# Designing a nanobody against ribulose-phosphate 3-epimerase

The target is ribulose-phosphate 3-epimerase from Mesomycoplasma, an enzyme that interconverts five-carbon sugar phosphates. The site is a mostly helical surface mixing nonpolar, polar and charged side chains.

Target sequence: MLEYSQSISALNIFKVIKILTKLHNNGLKYAHIDFVDQIYAPNFGLNYQIANYLIKLFPNIEFDAHLMCKNSLEKVEKLIQIGFKTIFLPAEQVSKTDFERLNKSYSNINFGLMIQANQKIEDFCEIISCSNVILLMTIDKIGGVGEPLNQQLFLKIGEIRSINKKIKIYTDGGLRKENWIEFKKWNVDVVIGGSIIFSYPNFSKFSRLWGNQKNALN

Starting nanobody: QVQLQESGGGLVQPGGSLRLSCAASGRISRNRVDSWFRQAPGKEREFVAVALDGGTLTFYADSVQGRFTVSRDDAKNTVYLQMNSLKPEDTAVYYCAILDLAGVEDLQDYWGQGTQVTVSS

Predicted starting complex, target first:
């Protein structure tokens, strides 16, 4: 079953709350928040206090944190305090020892690697083999807006699954109305999208795409 | 039927202060998002300030951080924007906007008519 997660990167909290409320009323279960610094990427992420407020406002939405910061490990405790249950860390910043320590210290948190287009799955086998979740970037450049889907990056899904058949795979980048079926074909567990909601005439029509994949739709 | 009315705008010299008020007539729940926006001539409307979580959490646009303060008085059903150290670039029509979060199913947003703030150069 392919699940949809709404990416949240807007600075206008009034608009964010309006959009999330309408999506939630139409069955949204997942949301994705970027935490970016100017050193790692060219834009600013969401404020930690605003993220905490959104999590409290929408207790039935599962929020994940996407760290795109220098020294991302130092941010982990703050993200846990504000309520994230899933935290994605840049793969190049996490040793196996770090990963083991995090899982031991915070057993109720899903830690996963964020793997970019230019990173090889073979370099992260040990962590992948003991991970419950992973974030695969499906665009060539992180931090950009409107980047196109690079379908060749889906080949990494097979590589990941050859190491860990049970791992949940999130993908971030390039989701559009015309290509969503490719994510289902590759058995992605959660696809992150941002602007795709505006390609539909209303949120009810958007929600039917994702709701038709579940028998629990009422 | 809810209506918002801003007041307190006017002409002020650079470095001066103004306090804007936004009085709500009608019923808005205390579970709400209270915001201020502004629009300068020829520009798009931009975010200024927001009060969340019963007024205990506030957030500001970078251009006004440290100079503006948003607050609310639940007894008077009124939202305030205290503007200090005003600059010519703060010249705009200021709008109050309130998002009523009561009854998650029927999200309602309300907008005022705006009040002019002019900071003389």
């Amino acid at each position: 079953m392919l699940e949809y997660s709404q990416s949240i990167s807007a600075l206008n909290i009034f608009k964010v709350i309006k959009i999330l409320t309408k999506l939630h009323n139409n069955g949204l279960k997942y949301a994705h928040i970027d935490f970016v610094d100017q050193i790692y990427a060219p834009n600013f992420g969401l404020n930690y206090q605003i993220a905490n407020y959104l999590i409290k406002l929408f207790p039935n939405i599962e929020f994940d944190a996407h760290l795109m910061c220098k020294n991302s490990l130092e941010k982990v405790e703050k993200l846990i305090q504000i309520g994230f249950k899933t935290i994605f860390l840049p793969a190049e910043q996490v040793s196996k020892t770090d990963f083991e320590r995090l899982n031991k210290s915070y057993s109720n948190i899903n830690f996963g690697l964020m793997i970019q287009a230019n990173q090889k799955i073979e370099d992260f086998c040990e962590i992948i083999s003991c991970s419950n979740v992973i974030l695969l970037m499906t665009i060539d450049k992180i931090g950009g807006v409107g980047e196109p889907l690079n379908q060749q990056l889906f080949l990494k899904i097979g590589e990941i699954r050859s190491i860990n058949k049970k791992i949940k795979i999130y993908t971030d980048g390039g989701l559009r109305k015309e290509n969503w079926i490719e994510f289902k074909k590759w058995n992605v567990d959660v696809v992150i999208g941002g602007s795709i909601i505006f390609s539909y005439p209303n949120f009810s029509k958007f929600s039917r795409l994702w709701g038709n994949q579940k028998n629990a739709l009422n | 039927q809810v209506q918002l009315q801003e007041s307190g705008g006017g002409l002020v010299q650079p470095g001066g202060s103004l306090r804007l008020s936004c009085a709500a007539s009608g019923r808005i729940s205390r579970n709400r998002v209270d915001s201020w926006f502004r629009q300068a001539p020829g520009k798009e409307r931009e975010f200024v300030a927001v009060a969340l979580d019963g007024g205990t959490l506030t957030f500001y646009a970078d251009s006004v951080q440290g100079r503006f303060t948003v607050s609310r008085d639940d007894a008077k059903n009124t939202v305030y924007l205290q503007m200090n150290s005003l600059k010519p670039e703060d010249t705009a029509v200021y709008y109050c906007a309130i998002l009523d979060l009561a009854g998650v199913e029927d999200l309602q947003d309300y907008w005022g008519q705006g009040t002019q703030v002019t900071v003389s150069s």

Every structure and binding effect here comes from calculation rather than experiment. Numbering is sequential along each chain, not an antibody scheme. Swaps are always in the binder, and each candidate is built on and compared with the running best, initially the starting nanobody.

## L52D/F59T

Problem: What does L52D/F59T, in CDR2, do?

Solution: Predicted binding is much weaker. Binder L52 packs against target Y53, and binder F59 against target N47 and I50. The candidate has no reliable pose, but the two polar replacements probably give up useful nonpolar contact.

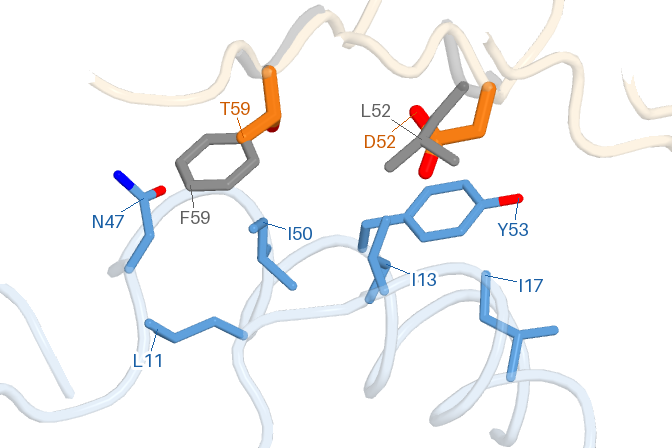
L52D/F59T overlaid on the earlier pose near target I50 and Y53, with old side chains gray, new ones orange and target residues blue. Each close-up shows one of several predicted models, with close polar atoms joined by dashes; a bond that most other predictions lack is treated as absent in the text.

## S35D

Problem: How does S35D, in CDR1, fare?

Solution: It is predicted to destabilize the complex greatly. The small serine lies against target F14. No dependable pose emerges, but burying a carboxylate beside that ring is likely costly.

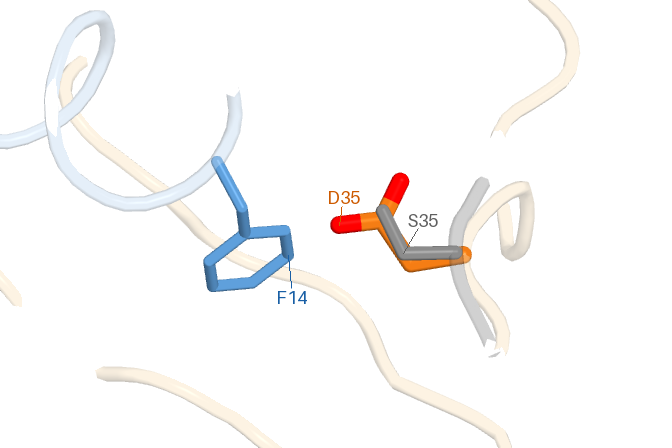
S35D overlaid on the earlier pose, beside target F14.

## D53M

Problem: What follows from D53M, in CDR2?

Solution: Predicted affinity is essentially unchanged. Methionine rests on target Y53 as aspartate does, suggesting the charge is dispensable, while binder D109 loses touch with target F14. The swap is not kept.

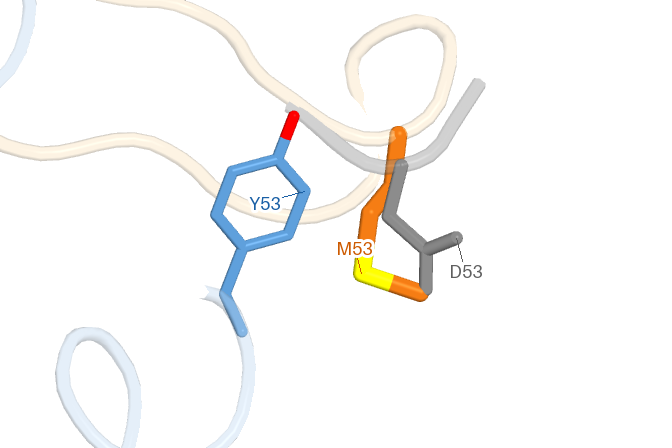
D53M beside target Y53.

## L52P

Problem: What does L52P do in CDR2?

Solution: The candidate is predicted to bind far worse, and its placement is uncertain. Proline lacks leucine's reach toward target Y53 and may also distort the backbone.

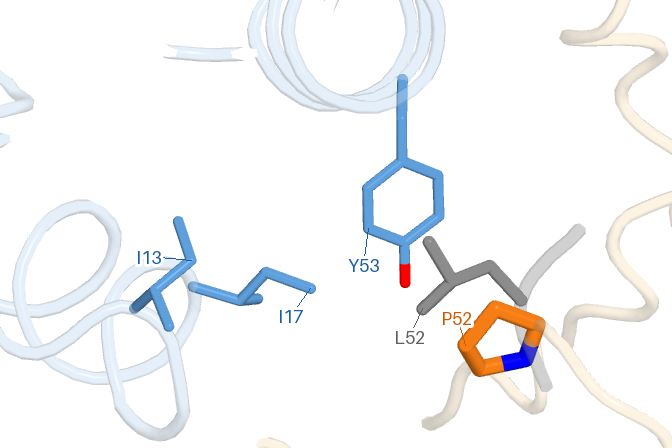
L52P near target I13, I17 and Y53.

## D109T

Problem: How does D109T, in CDR3, compare?

Solution: Predicted affinity is lower. The aspartate touches target F14 and forms a salt bridge with target K18. The new pose is unclear, but neutral threonine cannot supply that charge pairing.

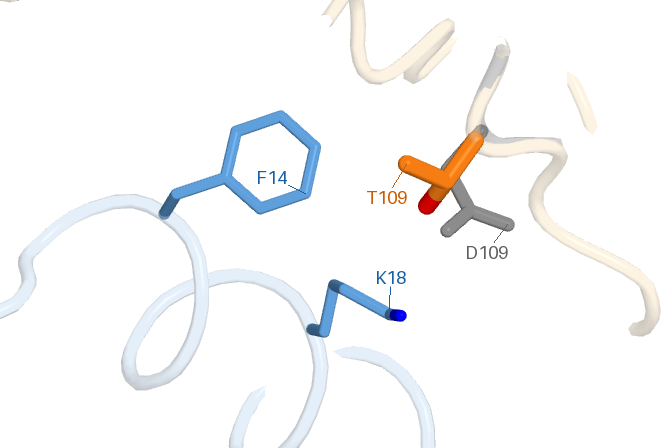
D109T overlaid on the earlier pose, near target F14 and K18.

## L99P

Problem: What happens with L99P, in CDR3?

Solution: It is computed to be highly unfavorable, leaving no trustworthy pose. Leucine spans target F14, I17 and K18, which proline's compact ring probably cannot cover.

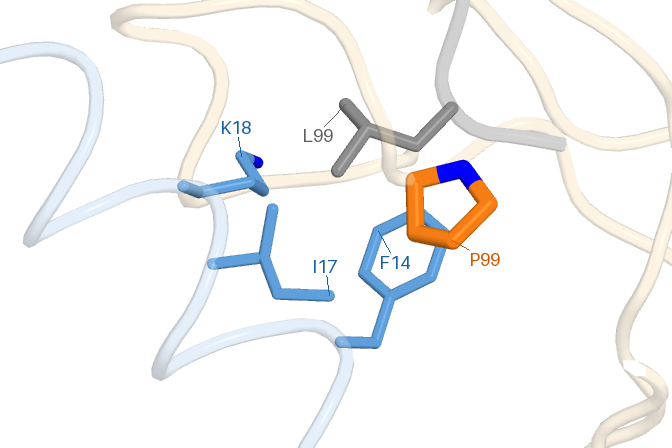
L99P overlaid on the earlier pose, near target F14, I17 and K18.

## L52R/I98P

Problem: How does L52R/I98P, across CDR2 and CDR3, fare?

Solution: Predicted binding is far weaker, with no settled pose. Arginine replaces the leucine on target Y53 with a long, charged chain. Binder I98 only grazes target F14, but proline could bend CDR3, so either swap may be responsible.

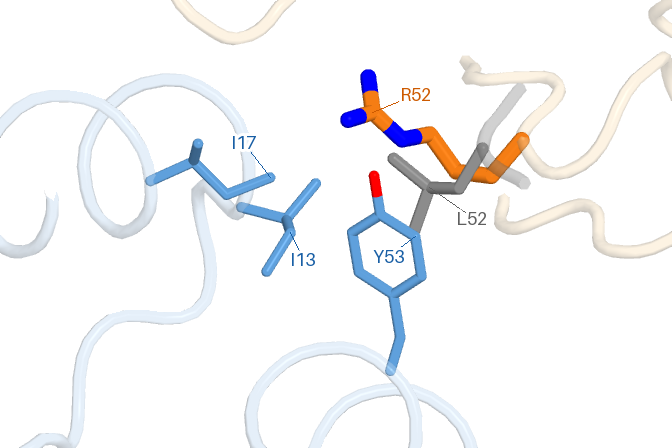
L52R overlaid on the earlier pose, near target I13, I17 and Y53.

## S35R

Problem: What does S35R do in CDR1?

Solution: It is predicted to destabilize the complex severely, and the binder cannot be placed reliably. Both charges now fare badly here, suggesting that the space against target F14 suits something small and neutral.

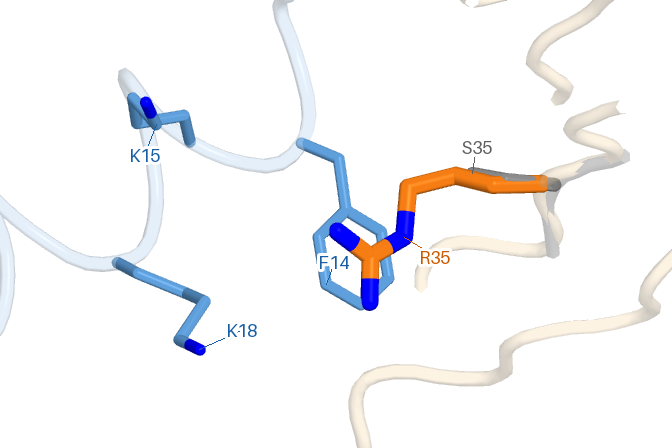
S35R overlaid on the earlier pose, near target F14, K15 and K18.

## L52Y/I98F/L99M

Problem: What follows from L52Y/I98F/L99M, in CDR2 and CDR3?

Solution: Predicted affinity is much lower. The swaps reshape side chains facing target Y53, F14, I17 and K18. Crowding is plausible, but the pose is unresolved and no swap is isolated.

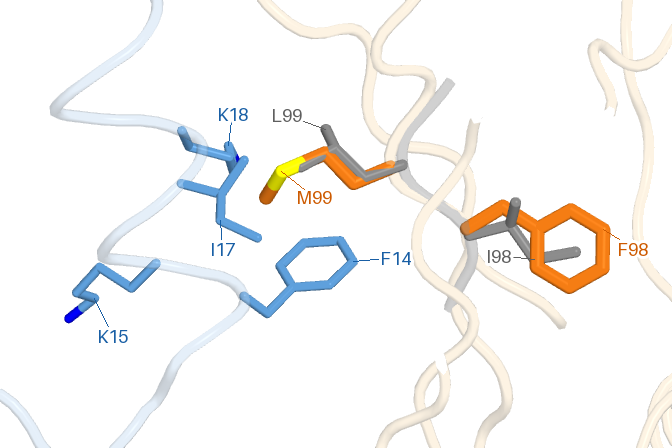
I98F/L99M overlaid on the earlier pose, near target F14, I17 and K18.

## L52F/I98F/L101E

Problem: How does L52F/I98F/L101E, in CDR2 and CDR3, compare?

Solution: It is predicted to bind worse, without a dependable pose. Two rings add bulk, and glutamate replaces the leucine resting on target L57, a poor partner for a charge. Any of these could contribute.

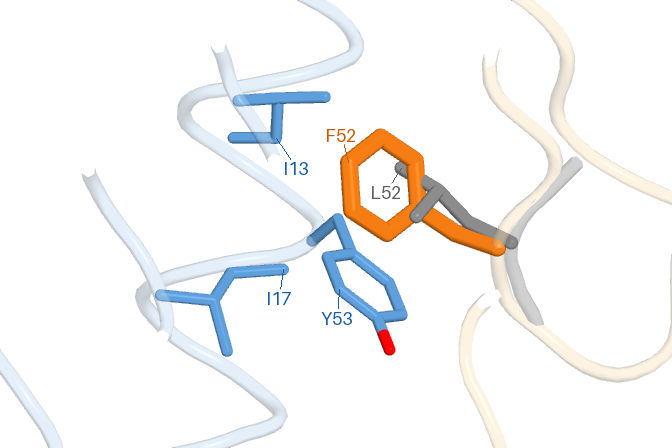
L52F overlaid on the earlier pose, near target I13, I17 and Y53.

## D53S/L99W

Problem: What does D53S/L99W, in CDR2 and CDR3, do?

Solution: It is computed to be very unfavorable, and the pose is uncertain. Serine shortens the side chain on target Y53, while tryptophan may be too large for leucine's place among target F14, I17 and K18. Their effects cannot be separated.

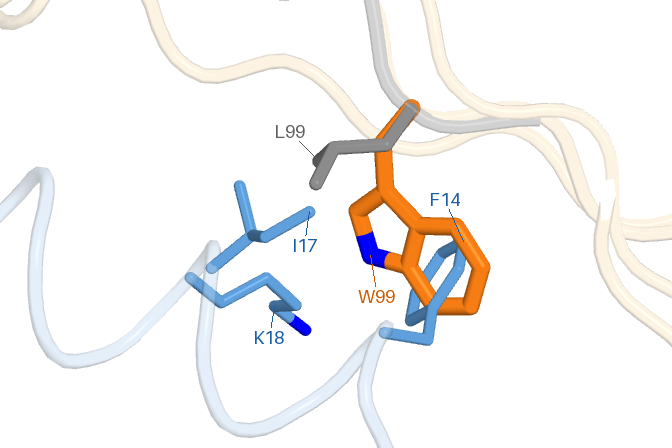
L99W overlaid on the earlier pose, near target F14, I17 and K18.

## D109E

Problem: What happens with D109E, in CDR3?

Solution: Predicted binding is much stronger. Glutamate retains the target F14 contact and K18 salt bridge, and now also packs along K18. Binder L101 gains contact with target I17. The extra methylene seems to improve reach while preserving charge. This becomes the running best.

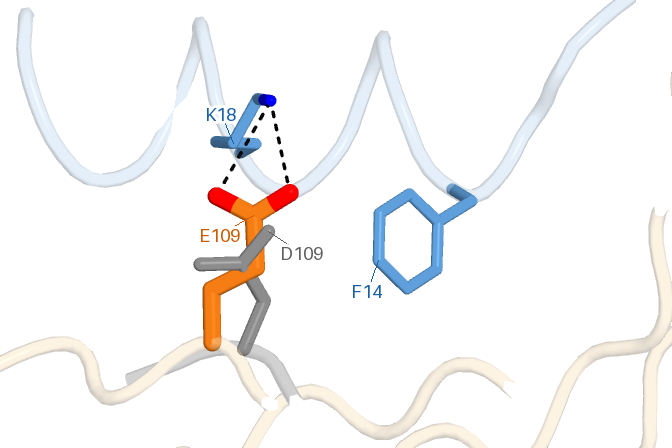
D109E beside target F14 and K18.

## V33T/D53T/L57Y

Problem: How does V33T/D53T/L57Y, in CDR1 and CDR2, fare?

Solution: Predicted affinity is lower, and the modelled binder moves to another surface. The original residues touch target I17, Q49 and Y53. Now binder T33 touches target E159 and hydrogen-bonds to S162, while binder T53 and Y57 hydrogen-bond to target E122. These polar contacts apparently fail to replace the original packing.

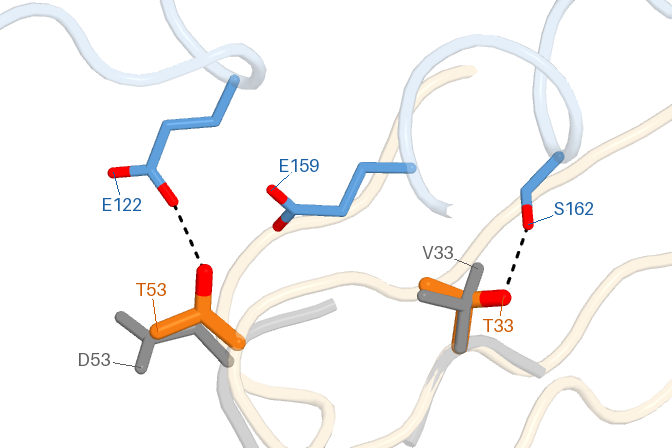
V33T/D53T near target E122, E159 and S162, with the old binder overlaid on the new pose.

## L52E

Problem: What does L52E do in CDR2?

Solution: It is predicted to bind much worse, with no reliable pose. As with L52P, a lone swap suffices, suggesting that leucine's nonpolar fit against target Y53 is hard to replace.

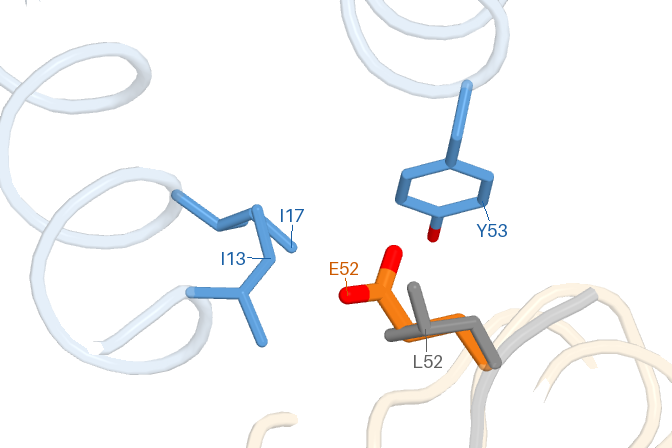
L52E overlaid on the earlier pose, near target I13, I17 and Y53.

## N31K/E105A

Problem: What follows from N31K/E105A, in CDR1 and CDR3?

Solution: The pair is predicted to stabilize the complex. Binder E105 only brushes target N25, whereas A105 hydrogen-bonds to it through the backbone, perhaps because the loop settles closer. Position 31 makes no lasting contact either way, though its contribution cannot be excluded. Both swaps join the running best.

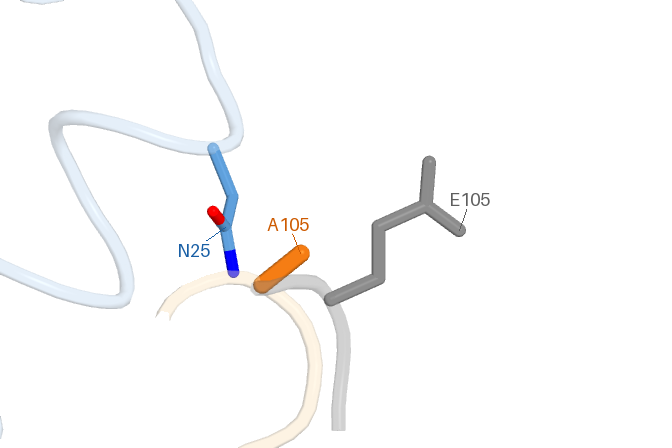
E105A beside target N25.

## G103N/V104L/D106N

Problem: How does G103N/V104L/D106N, in CDR3, compare?

Solution: Predicted affinity is higher. In the running best, V104 hardly reaches target N25. L104 makes a backbone hydrogen bond to it and packs against target T21, L57 and F58. Positions 103 and 106 stay clear of the target, and binder V33, F47 and L101 lose contacts with target I13 or I17. Leucine's reach is a plausible, unisolated explanation. All three swaps carry forward.

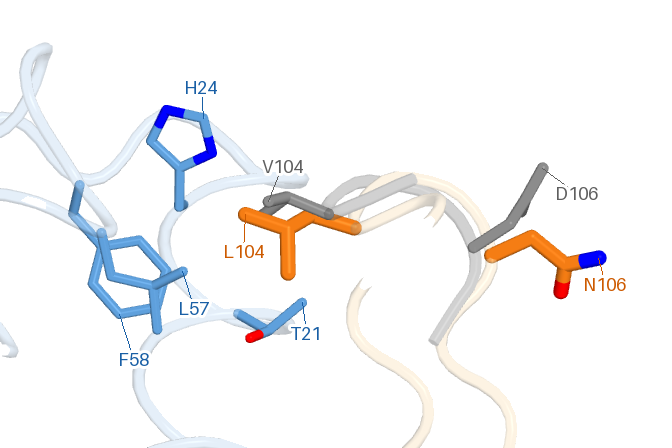
V104L/D106N near target T21, L57 and F58.

## L52Y/L104V/L107I

Problem: What does L52Y/L104V/L107I, in CDR2 and CDR3, do?

Solution: Predicted binding is far weaker. Binder Y52 adds packing on target I13 and I17 and a hydrogen bond to the I13 backbone. However, binder V104 only skims target T21 and L57, and I107 trades target K18 and T21 for I17. Binder L99 and L101 also lose contacts. The loosened CDR3 probably outweighs the gains.

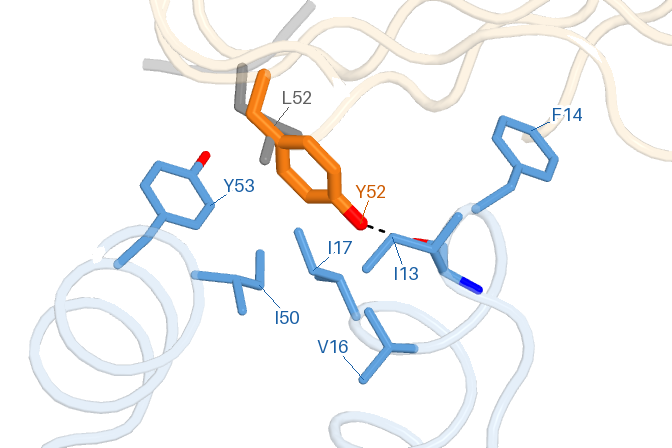
L52Y near target I13, I17 and Y53.

## L52I/D53Y/A105Y

Problem: How does L52I/D53Y/A105Y, in CDR2 and CDR3, fare?

Solution: It is computed to be strongly unfavorable. Both CDR2 positions still touch target Y53, and binder Y105 packs on target N25 and L217. Binder L101 regains target I17, while binder L104 loses target L57. These modest shifts do not explain so large a drop.

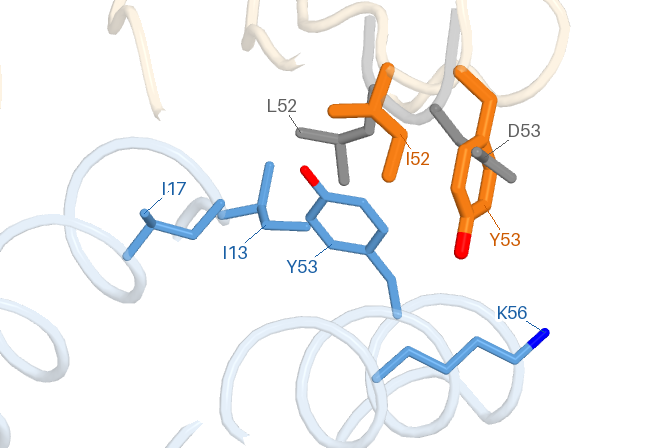
L52I/D53Y near target I17, Y53 and K56.

## What this target wants

The best design carries N31K/G103N/V104L/E105A/D106N/D109E. It is predicted to bind far better than the start, with a confidently modelled interface.

Final nanobody: QVQLQESGGGLVQPGGSLRLSCAASGRISRKRVDSWFRQAPGKEREFVAVALDGGTLTFYADSVQGRFTVSRDDAKNTVYLQMNSLKPEDTAVYYCAILDLANLANLQEYWGQGTQVTVSS

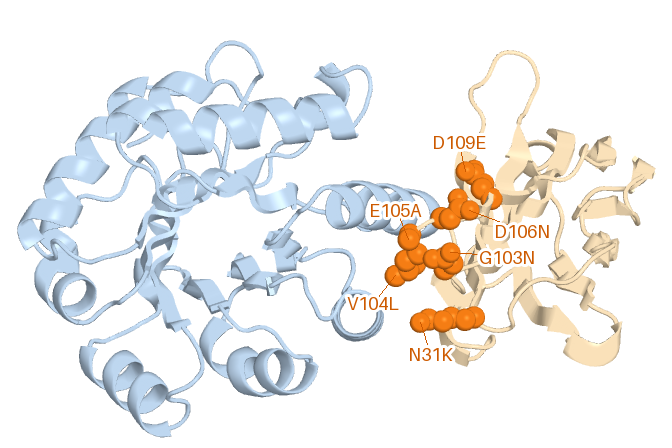
The final complex, with the target pale blue, the binder pale orange and changed side chains as orange spheres.

The predictions favor a close fit around target F14, which binder S35, F37, A97, L99, E109 and W111 enclose. They favor a small, neutral residue at binder 35 and an acid at 109, preferably glutamate, to pair with target K18.

Binder leucines carry much of the remaining interface: L52 on target Y53, L99 on F14, I17 and K18, and L104 on T21, L57 and F58, with its backbone bonded to N25. Binder L101, L107 and F59 add packing, though none is tested alone. Position 53 accepts aspartate or methionine.

The predictions argue against charge at binder 35 or 52, proline at 52 or 99, and losing the acid at 109. Added aromatic bulk also fares poorly, although it is tried only in combinations.